Scientist: The target is a cyclic-phosphate processing receiver domain-containing protein from Bacillales, possibly just one domain of it, and the binder is a nanobody.

Target sequence: MSLNVFLDDARPCPAGFTAARNFAECILLLEEFEVNVLSLDHDLGENKTGYDVAQWLVNHTRWPNEVFLHSSSLASRDKMYQLLVRHAPGHVTVHPGPIS

Starting nanobody: QVQLQESGGGLVQAGGSLRLSCTYSGQTSSIAVIGWFRQAPGKERETVATIRIRSGRIQYADAVKGRFTISRDNAKDTVYLEMNSLKPEDTAVYYCASVSRPSANTYKINWGQGTQVTVSS

The two are predicted to dock like this:
Amino acid sequence: MSLNVFLDDARPCPAGFTAARNFAECILLLEEFEVNVLSLDHDLGENKTGYDVAQWLVNHTRWPNEVFLHSSSLASRDKMYQLLVRHAPGHVTVHPGPIS
Amino acid sequence: QVQLQESGGGLVQAGGSLRLSCTYSGQTSSIAVIGWFRQAPGKERETVATIRIRSGRIQYADAVKGRFTISRDNAKDTVYLEMNSLKPEDTAVYYCASVSRPSANTYKINWGQGTQVTVSS
């Protein structure tokens, strides 16, 4: 019914996840499918970042049920976390770190 | 796996028309979404138009609405992009892409090689 999305330009995608390798792929999946779990890296090897995906969610009504942040940069995770938690709908859970 | 091959790109004058074709093959019954994307020099890849295979639902980027038409020929496993009233800002490499479900709960995005469209003033 819904899918789990792992946004990362390089790392192996976890089992049960669909990989998005850049901003455009991630937006395609969010627009076309119901997404249950979205896990965001920050750096994508392009001009757009995971922060831009977080901003896209803020500006749209297509939120996943849960968001995780798997960037190794504490500063990048905190920036994305603060943006998302401030704007997320009540049914959405935003986690400050990666899937355990 | 799904393979995609674009064709139909070329040089055209502003105001002109082109028709792009994308033939898809392989595990084509697994395709859920197929569409067209473009990337201009120095810019990010962007969505142009998509079709949901089961429902037939079509979406267009605002920049191309009213000028471009996406369609599909089921008999030929081909998706088309008819581009009318072309402008220099439509100059880009155009990619066909599919979102397919090769196994239970995972999807894969497959890209074609791209075809160059150049619109001269």

What does the site look like?

Colleague: On the target, a helix presents hydrophobic L28 and L29 between acidic E25 and E32. Nearby are F33 in a loop and L3 and T18 in strands. The nanobody meets this surface with its three CDR loops and some framework. Numbering is sequential along each chain, with no antibody scheme. All structures and binding effects here are computed estimates, untested by experiment.

Scientist: Is it true that V33L, in the nanobody's CDR1, would leave binding unaffected?

Colleague: Yes, predicted binding is essentially unaffected. Leucine rests against the target's E32 and F33 just as valine does, so the extra carbon finds no new partner. The binder's R52 also no longer sits near the target's like-charged R62, with no evident benefit. The starting design remains the current lead.

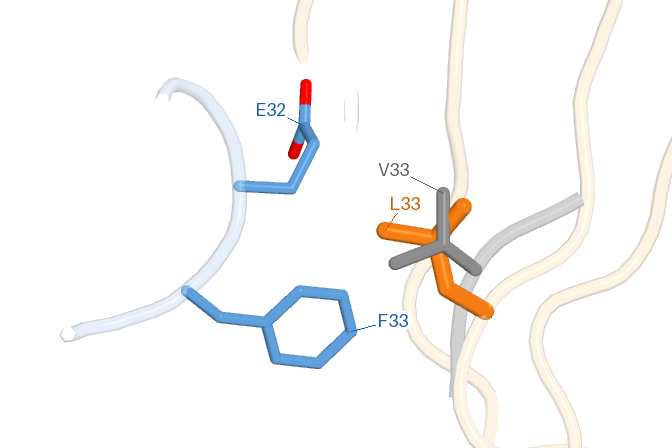
V33L beside target E32 and F33, with the old side chain gray, the new one orange and target residues blue. The close-ups each come from a single predicted structure, whose polar contacts are dashed; the discussion ignores those that don't recur across predictions.

Scientist: Should the T106I/K108I variant be considered a downgrade from the current lead?

Colleague: No, it is predicted to be a lateral move. In CDR3, isoleucine at 106 touches the target's G16 as threonine does, and neither residue at 108 makes a steady contact. The added hydrophobicity reaches nothing new, and neither mutation is kept.

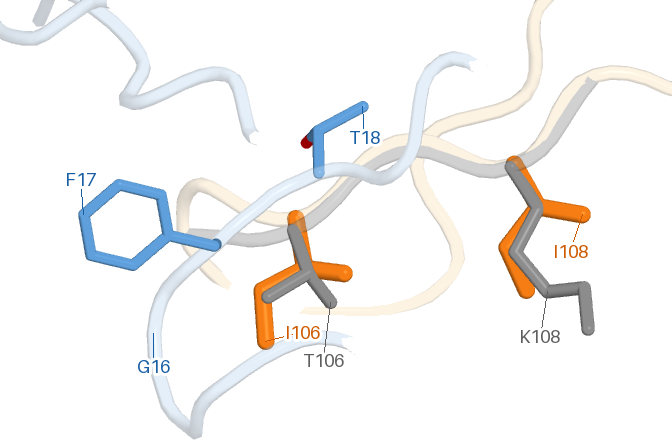
T106I/K108I, with target G16, F17 and T18.

Scientist: Explain what R52Y does to binding.

Colleague: It is predicted to impair binding severely. R52, in CDR2, forms a salt bridge with the target's E32 and hydrogen-bonds to that residue's backbone. With tyrosine, the nanobody has no reliable modelled placement. A rigid aromatic ring probably cannot reproduce those polar contacts, so the current lead stands.

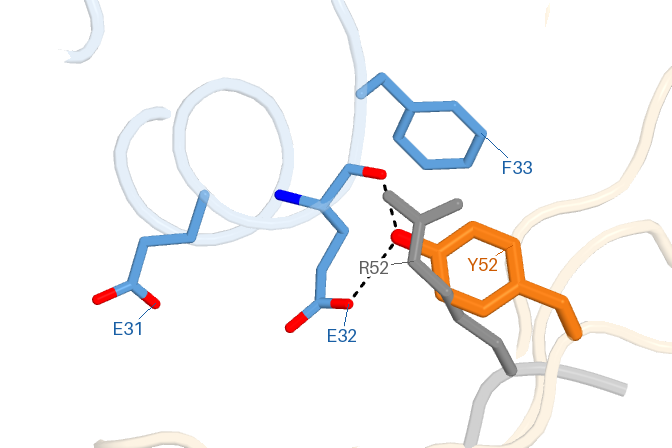
R52Y, with target E31, E32 and F33.

Scientist: Would V33A/Y107Q leave binding unaffected?

Colleague: No, predicted binding drops sharply, and the variant is discarded. In the current lead, V33 covers the target's E32 and F33, while Y107 in CDR3 lies against L3, T18 and F33 and makes a backbone hydrogen bond to T18. The variant's position on the target is uncertain. Both mutations remove hydrophobic surface around target F33, a plausible cause, though their effects cannot be separated.

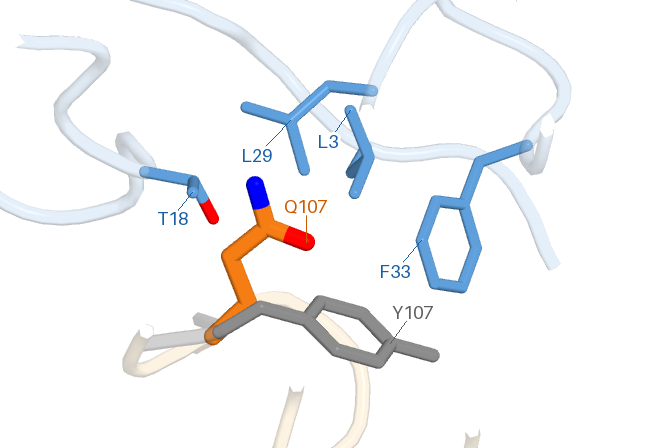
Y107Q laid onto the earlier design's pose, with target L3, T18, L29 and F33.

Scientist: Is R57N/Y107L/I109H a downgrade?

Colleague: Yes, a large predicted downgrade, so none of it is kept. R57 in CDR2 has no steady contact in the current lead, Y107 sits by the target's L3, T18 and F33, and I109 rests on E25 and L29. The variant yields no trustworthy arrangement to inspect. A polar histidine may suit L29 poorly, but any of the mutations could contribute.

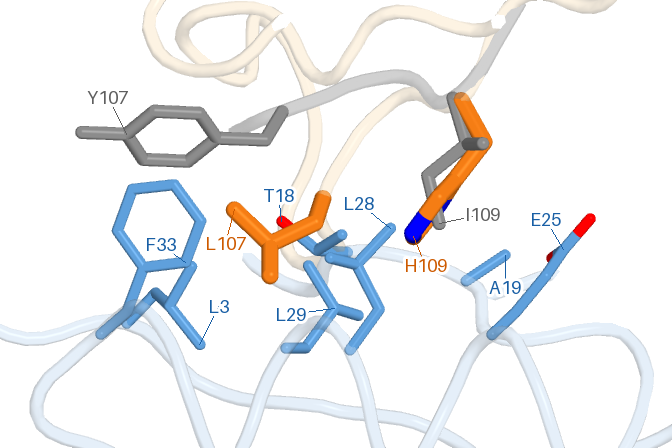
Y107L/I109H laid onto the earlier design's pose, with target L3, T18, E25, L28, L29 and F33.

Scientist: What does T50G do to binding?

Colleague: It greatly weakens predicted binding. T50, in CDR2, hydrogen-bonds to the target's E32. Glycine has no side chain to offer and may also loosen the local backbone, and the complex can no longer be modelled with confidence. This single mutation suggests that the small hydroxyl-bearing residue matters, and T50 stays.

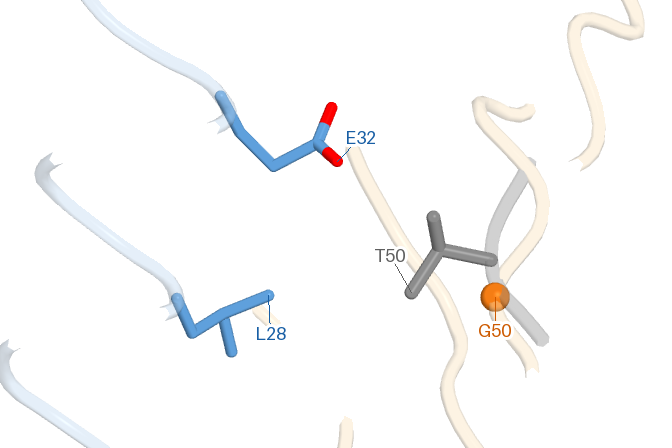
T50G, with target L28 and E32.

Scientist: Is it true that R52Q would leave binding unaffected?

Colleague: No, predicted binding rises, and this becomes the current lead. Glutamine gives up the salt bridge but hydrogen-bonds to both the side chain and backbone of the target's E32. The binder's I109 also gains contact with target L28. Removing the charge near target R62 may help, although the V33L variant loses that proximity without improving. Taken with tyrosine's result, position 52 seems to need a flexible hydrogen-bond donor more than a positive charge.

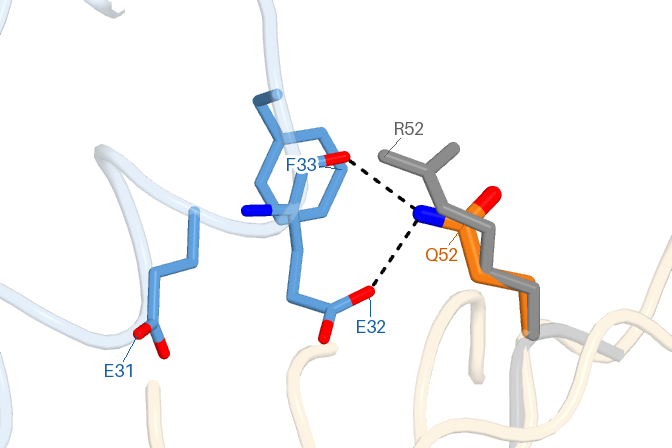
R52Q, with target E31, E32 and F33.

Scientist: Should S103G/T106V count as a downgrade?

Colleague: No, it is a predicted upgrade, and both mutations are carried forward. T106 only grazes the target's G16, F17 and T18 in the current lead, whereas valine settles against G16 and F17. Swapping a hydroxyl for a methyl group may improve that fit. Position 103 makes no steady contact either way, but glycine could let CDR3 bend differently, so the credit stays shared.

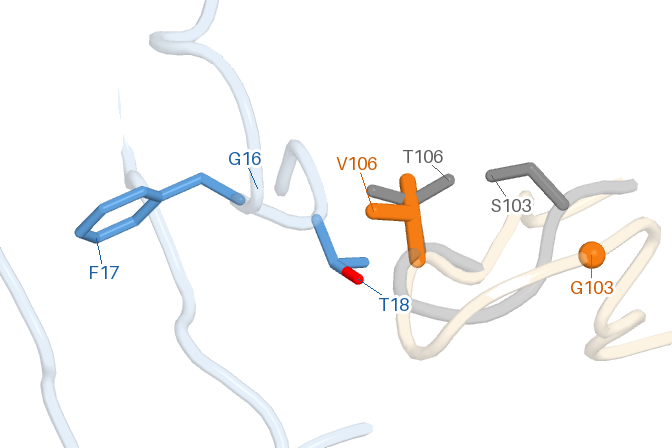
S103G/T106V, with target G16, F17 and T18.

Scientist: Explain the effect of K108E on binding.

Colleague: It leaves predicted binding about the same. Neither lysine nor glutamate holds a steady target contact, which probably explains why reversing the charge matters so little. Elsewhere, the binder's E44 gains a hydrogen bond to target N47 and Y107 gains packing against T18, while I109 loses L28. The current lead keeps K108.

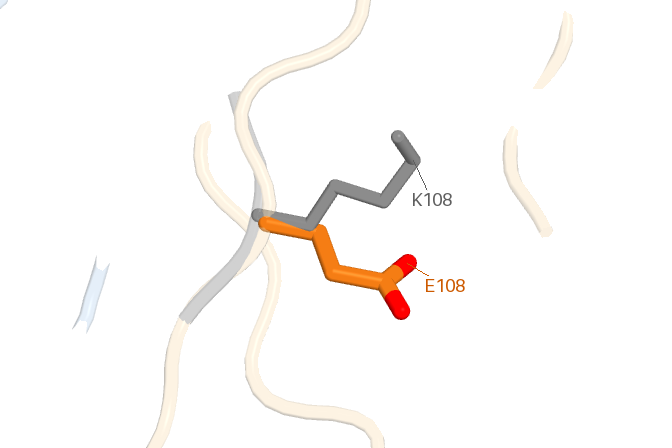
K108E, with no target residue close enough to be drawn.

Scientist: Would T28P/A32V/I34V leave binding unaffected?

Colleague: No, binding is expected to rise, making this the current lead. Of these CDR1 positions, only 32 steadily touches the target, where valine offers F33 more hydrophobic surface than alanine does. P28 and V34 might help by shaping the loop. The binder's E44 gains a hydrogen bond to target N47 and I109 loses L28, but both shifts also occur with the neutral K108E. No one mutation can be singled out.

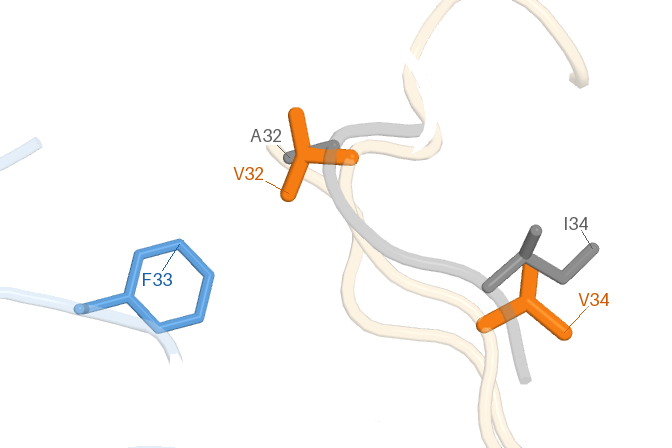
A32V/I34V, with target F33.

Scientist: Is Q59E/V99R a downgrade from the current lead?

Colleague: Yes, a severe one in the predictions, and it is set aside. In the current lead, Q59 in CDR2 hydrogen-bonds to the target's E32, and V99 in CDR3 nestles against L28, L29 and F33. No dependable binding geometry emerges for the variant. Glutamate would face another acid, and arginine would push a bulky charge into a hydrophobic patch. Either could be responsible.

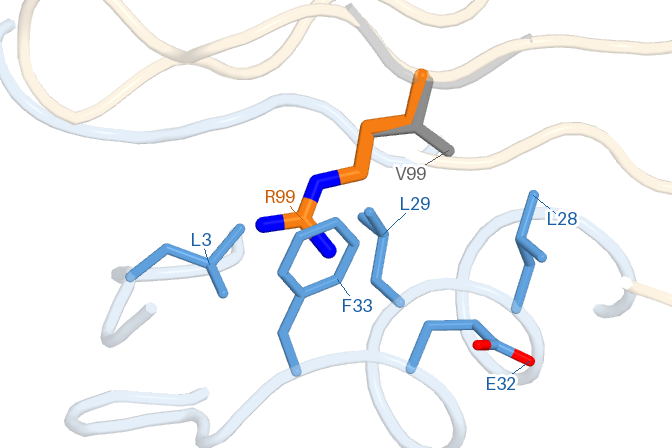
V99R laid onto the earlier design's pose, with target L3, L28, L29, E32 and F33.

Scientist: What does I31V/Y107L do to binding?

Colleague: It enhances predicted binding, and both mutations join the current lead. Position 31 has no steady contact before or after. Leucine at 107 keeps tyrosine's packing against the target's L3, T18 and F33, along with the backbone hydrogen bond to T18, so the aromatic ring appears dispensable. The unchanged contacts don't explain the gain. The result does suggest that the earlier R57N/Y107L/I109H variant suffers from its other mutations, or from the different background.

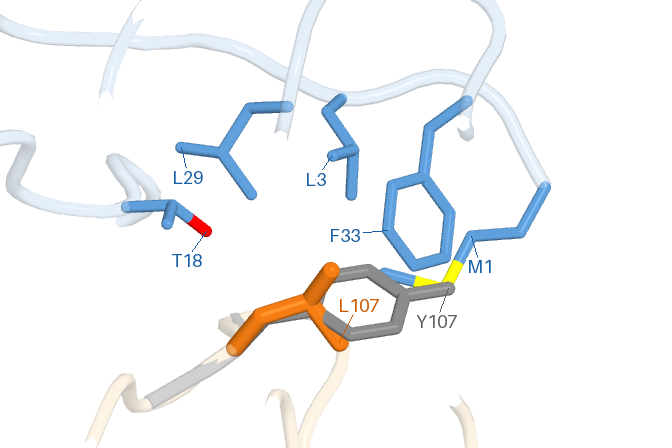
Y107L, with target M1, L3, T18, L29 and F33.

Scientist: Is it true that R57H/I109L would leave binding unaffected?

Colleague: No, predicted binding drops, so the current lead stays. In this background R57 forms a salt bridge with the target's E32, which the shorter, mostly neutral histidine loses. Leucine at 109 keeps isoleucine's contacts with E25 and L29, while the binder's R101 loses touch with target M1. The missing salt bridge is a likely cause, though the altered branching at 109 may also matter.

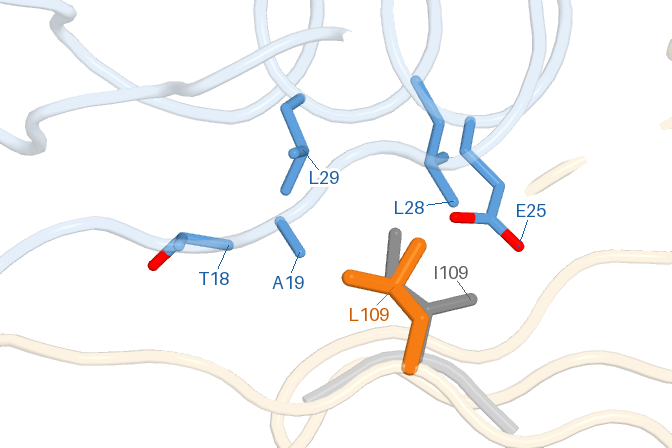
I109L, with target T18, A19, E25, L28 and L29.

Scientist: Should T50Y/R101W/V106I be considered a downgrade?

Colleague: Yes, a large predicted downgrade, and it is dropped. Tyrosine at 50 spreads over the target's L28, E31 and E32 and hydrogen-bonds to E31, but threonine's bond to E32 is gone. W101 still touches M1, I106 still touches G16 and F17, and the binder's N105 gains a hydrogen bond to the backbone of target S2. The new contacts evidently don't compensate. Losing the bond from position 50 to E32 echoes T50G, although the other mutations prevent a firm assignment.

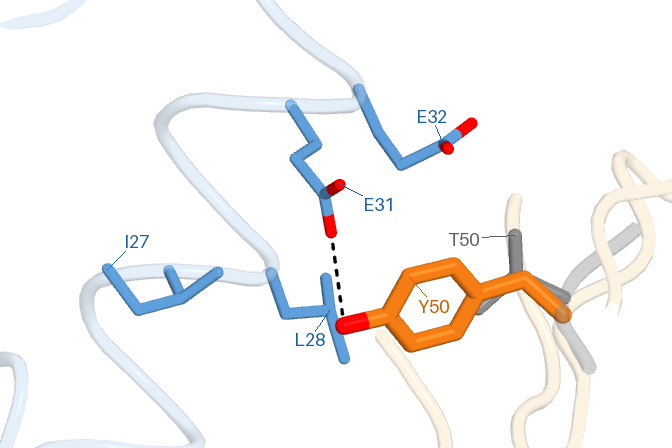
T50Y, with target I27, L28, E31 and E32.

Scientist: Explain what Q59G/V99M does to binding.

Colleague: It strongly impairs predicted binding and is not kept. Glycine removes Q59's hydrogen bond to the target's E32, and the binder's Q52 loses its bond to that side chain too, although T50 gains some packing there. Methionine at 99 adds target L29 to valine's current contacts with L28 and F33. The weakened network around E32 may be the problem, or the longer side chain may crowd the patch.

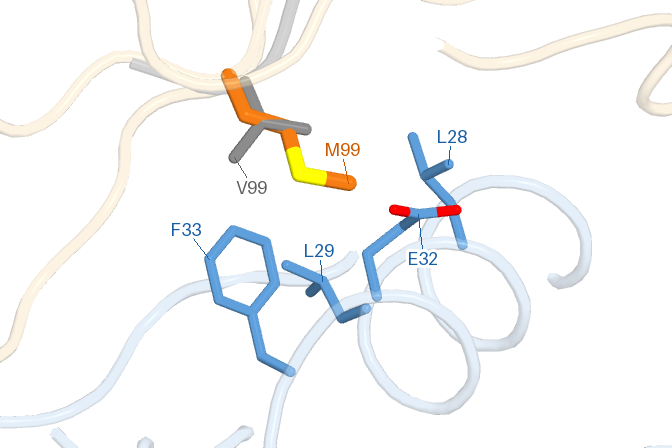
V99M, with target L28, L29, E32 and F33.

Scientist: Would V33M/R101V/I109F leave binding unaffected?

Colleague: No, computed binding falls steeply, and the current lead is unchanged. M33 and F109 keep their predecessors' contacts and both reach the target's L28, while the binder's V99 loses it. Valine at 101 also gives up arginine's contact with target M1. The larger side chains may displace a snug existing fit, though the mutations' separate effects are unknown.

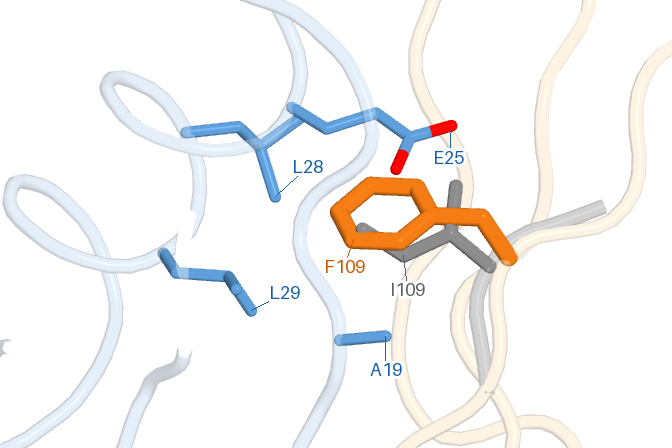
I109F, with target A19, E25, L28 and L29.

Scientist: Which design is best overall?

Colleague: The one carrying T28P/I31V/A32V/I34V/R52Q/S103G/T106V/Y107L. Its predicted binding is far better than the starting design's, and its interface is modelled with confidence.

Final nanobody: QVQLQESGGGLVQAGGSLRLSCTYSGQPSSVVVVGWFRQAPGKERETVATIQIRSGRIQYADAVKGRFTISRDNAKDTVYLEMNSLKPEDTAVYYCASVSRPGANVLKINWGQGTQVTVSS

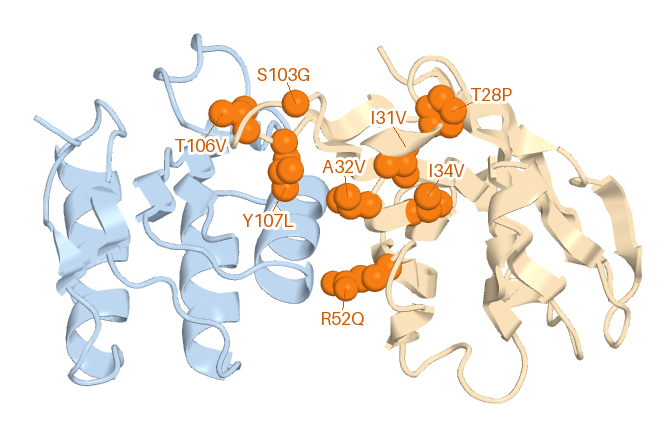
The whole final complex, with the target pale blue, the binder pale orange and side chains that differ from the start as orange spheres.

Scientist: What does this target want from a binder?

Colleague: The predictions favor polar partners around the target's E32: a small hydroxyl from T50, amides from Q52 and Q59, and a positive charge from R57. Beside that, they favor compact aliphatic side chains, with the binder's V32, V33, V99, L107 and I109 covering the target's L3, L28, L29 and F33. L107 also makes a backbone hydrogen bond to target T18, and V106 rests on G16 and F17. Framework residues complete the interface, with F37 against target L28, W111 hydrogen-bonded to E25, and E44 hydrogen-bonded to N47. Position 108 tolerates either charge.

The predictions disfavor removing E32's partners or putting tyrosine at 50 or 52. Variants that bring charged, polar or bulkier residues into the hydrophobic patch generally fare poorly too, though that evidence comes from combined mutations. Touching more of the target is not enough to improve predicted binding, especially when the hydrogen bonds to E32 are lost.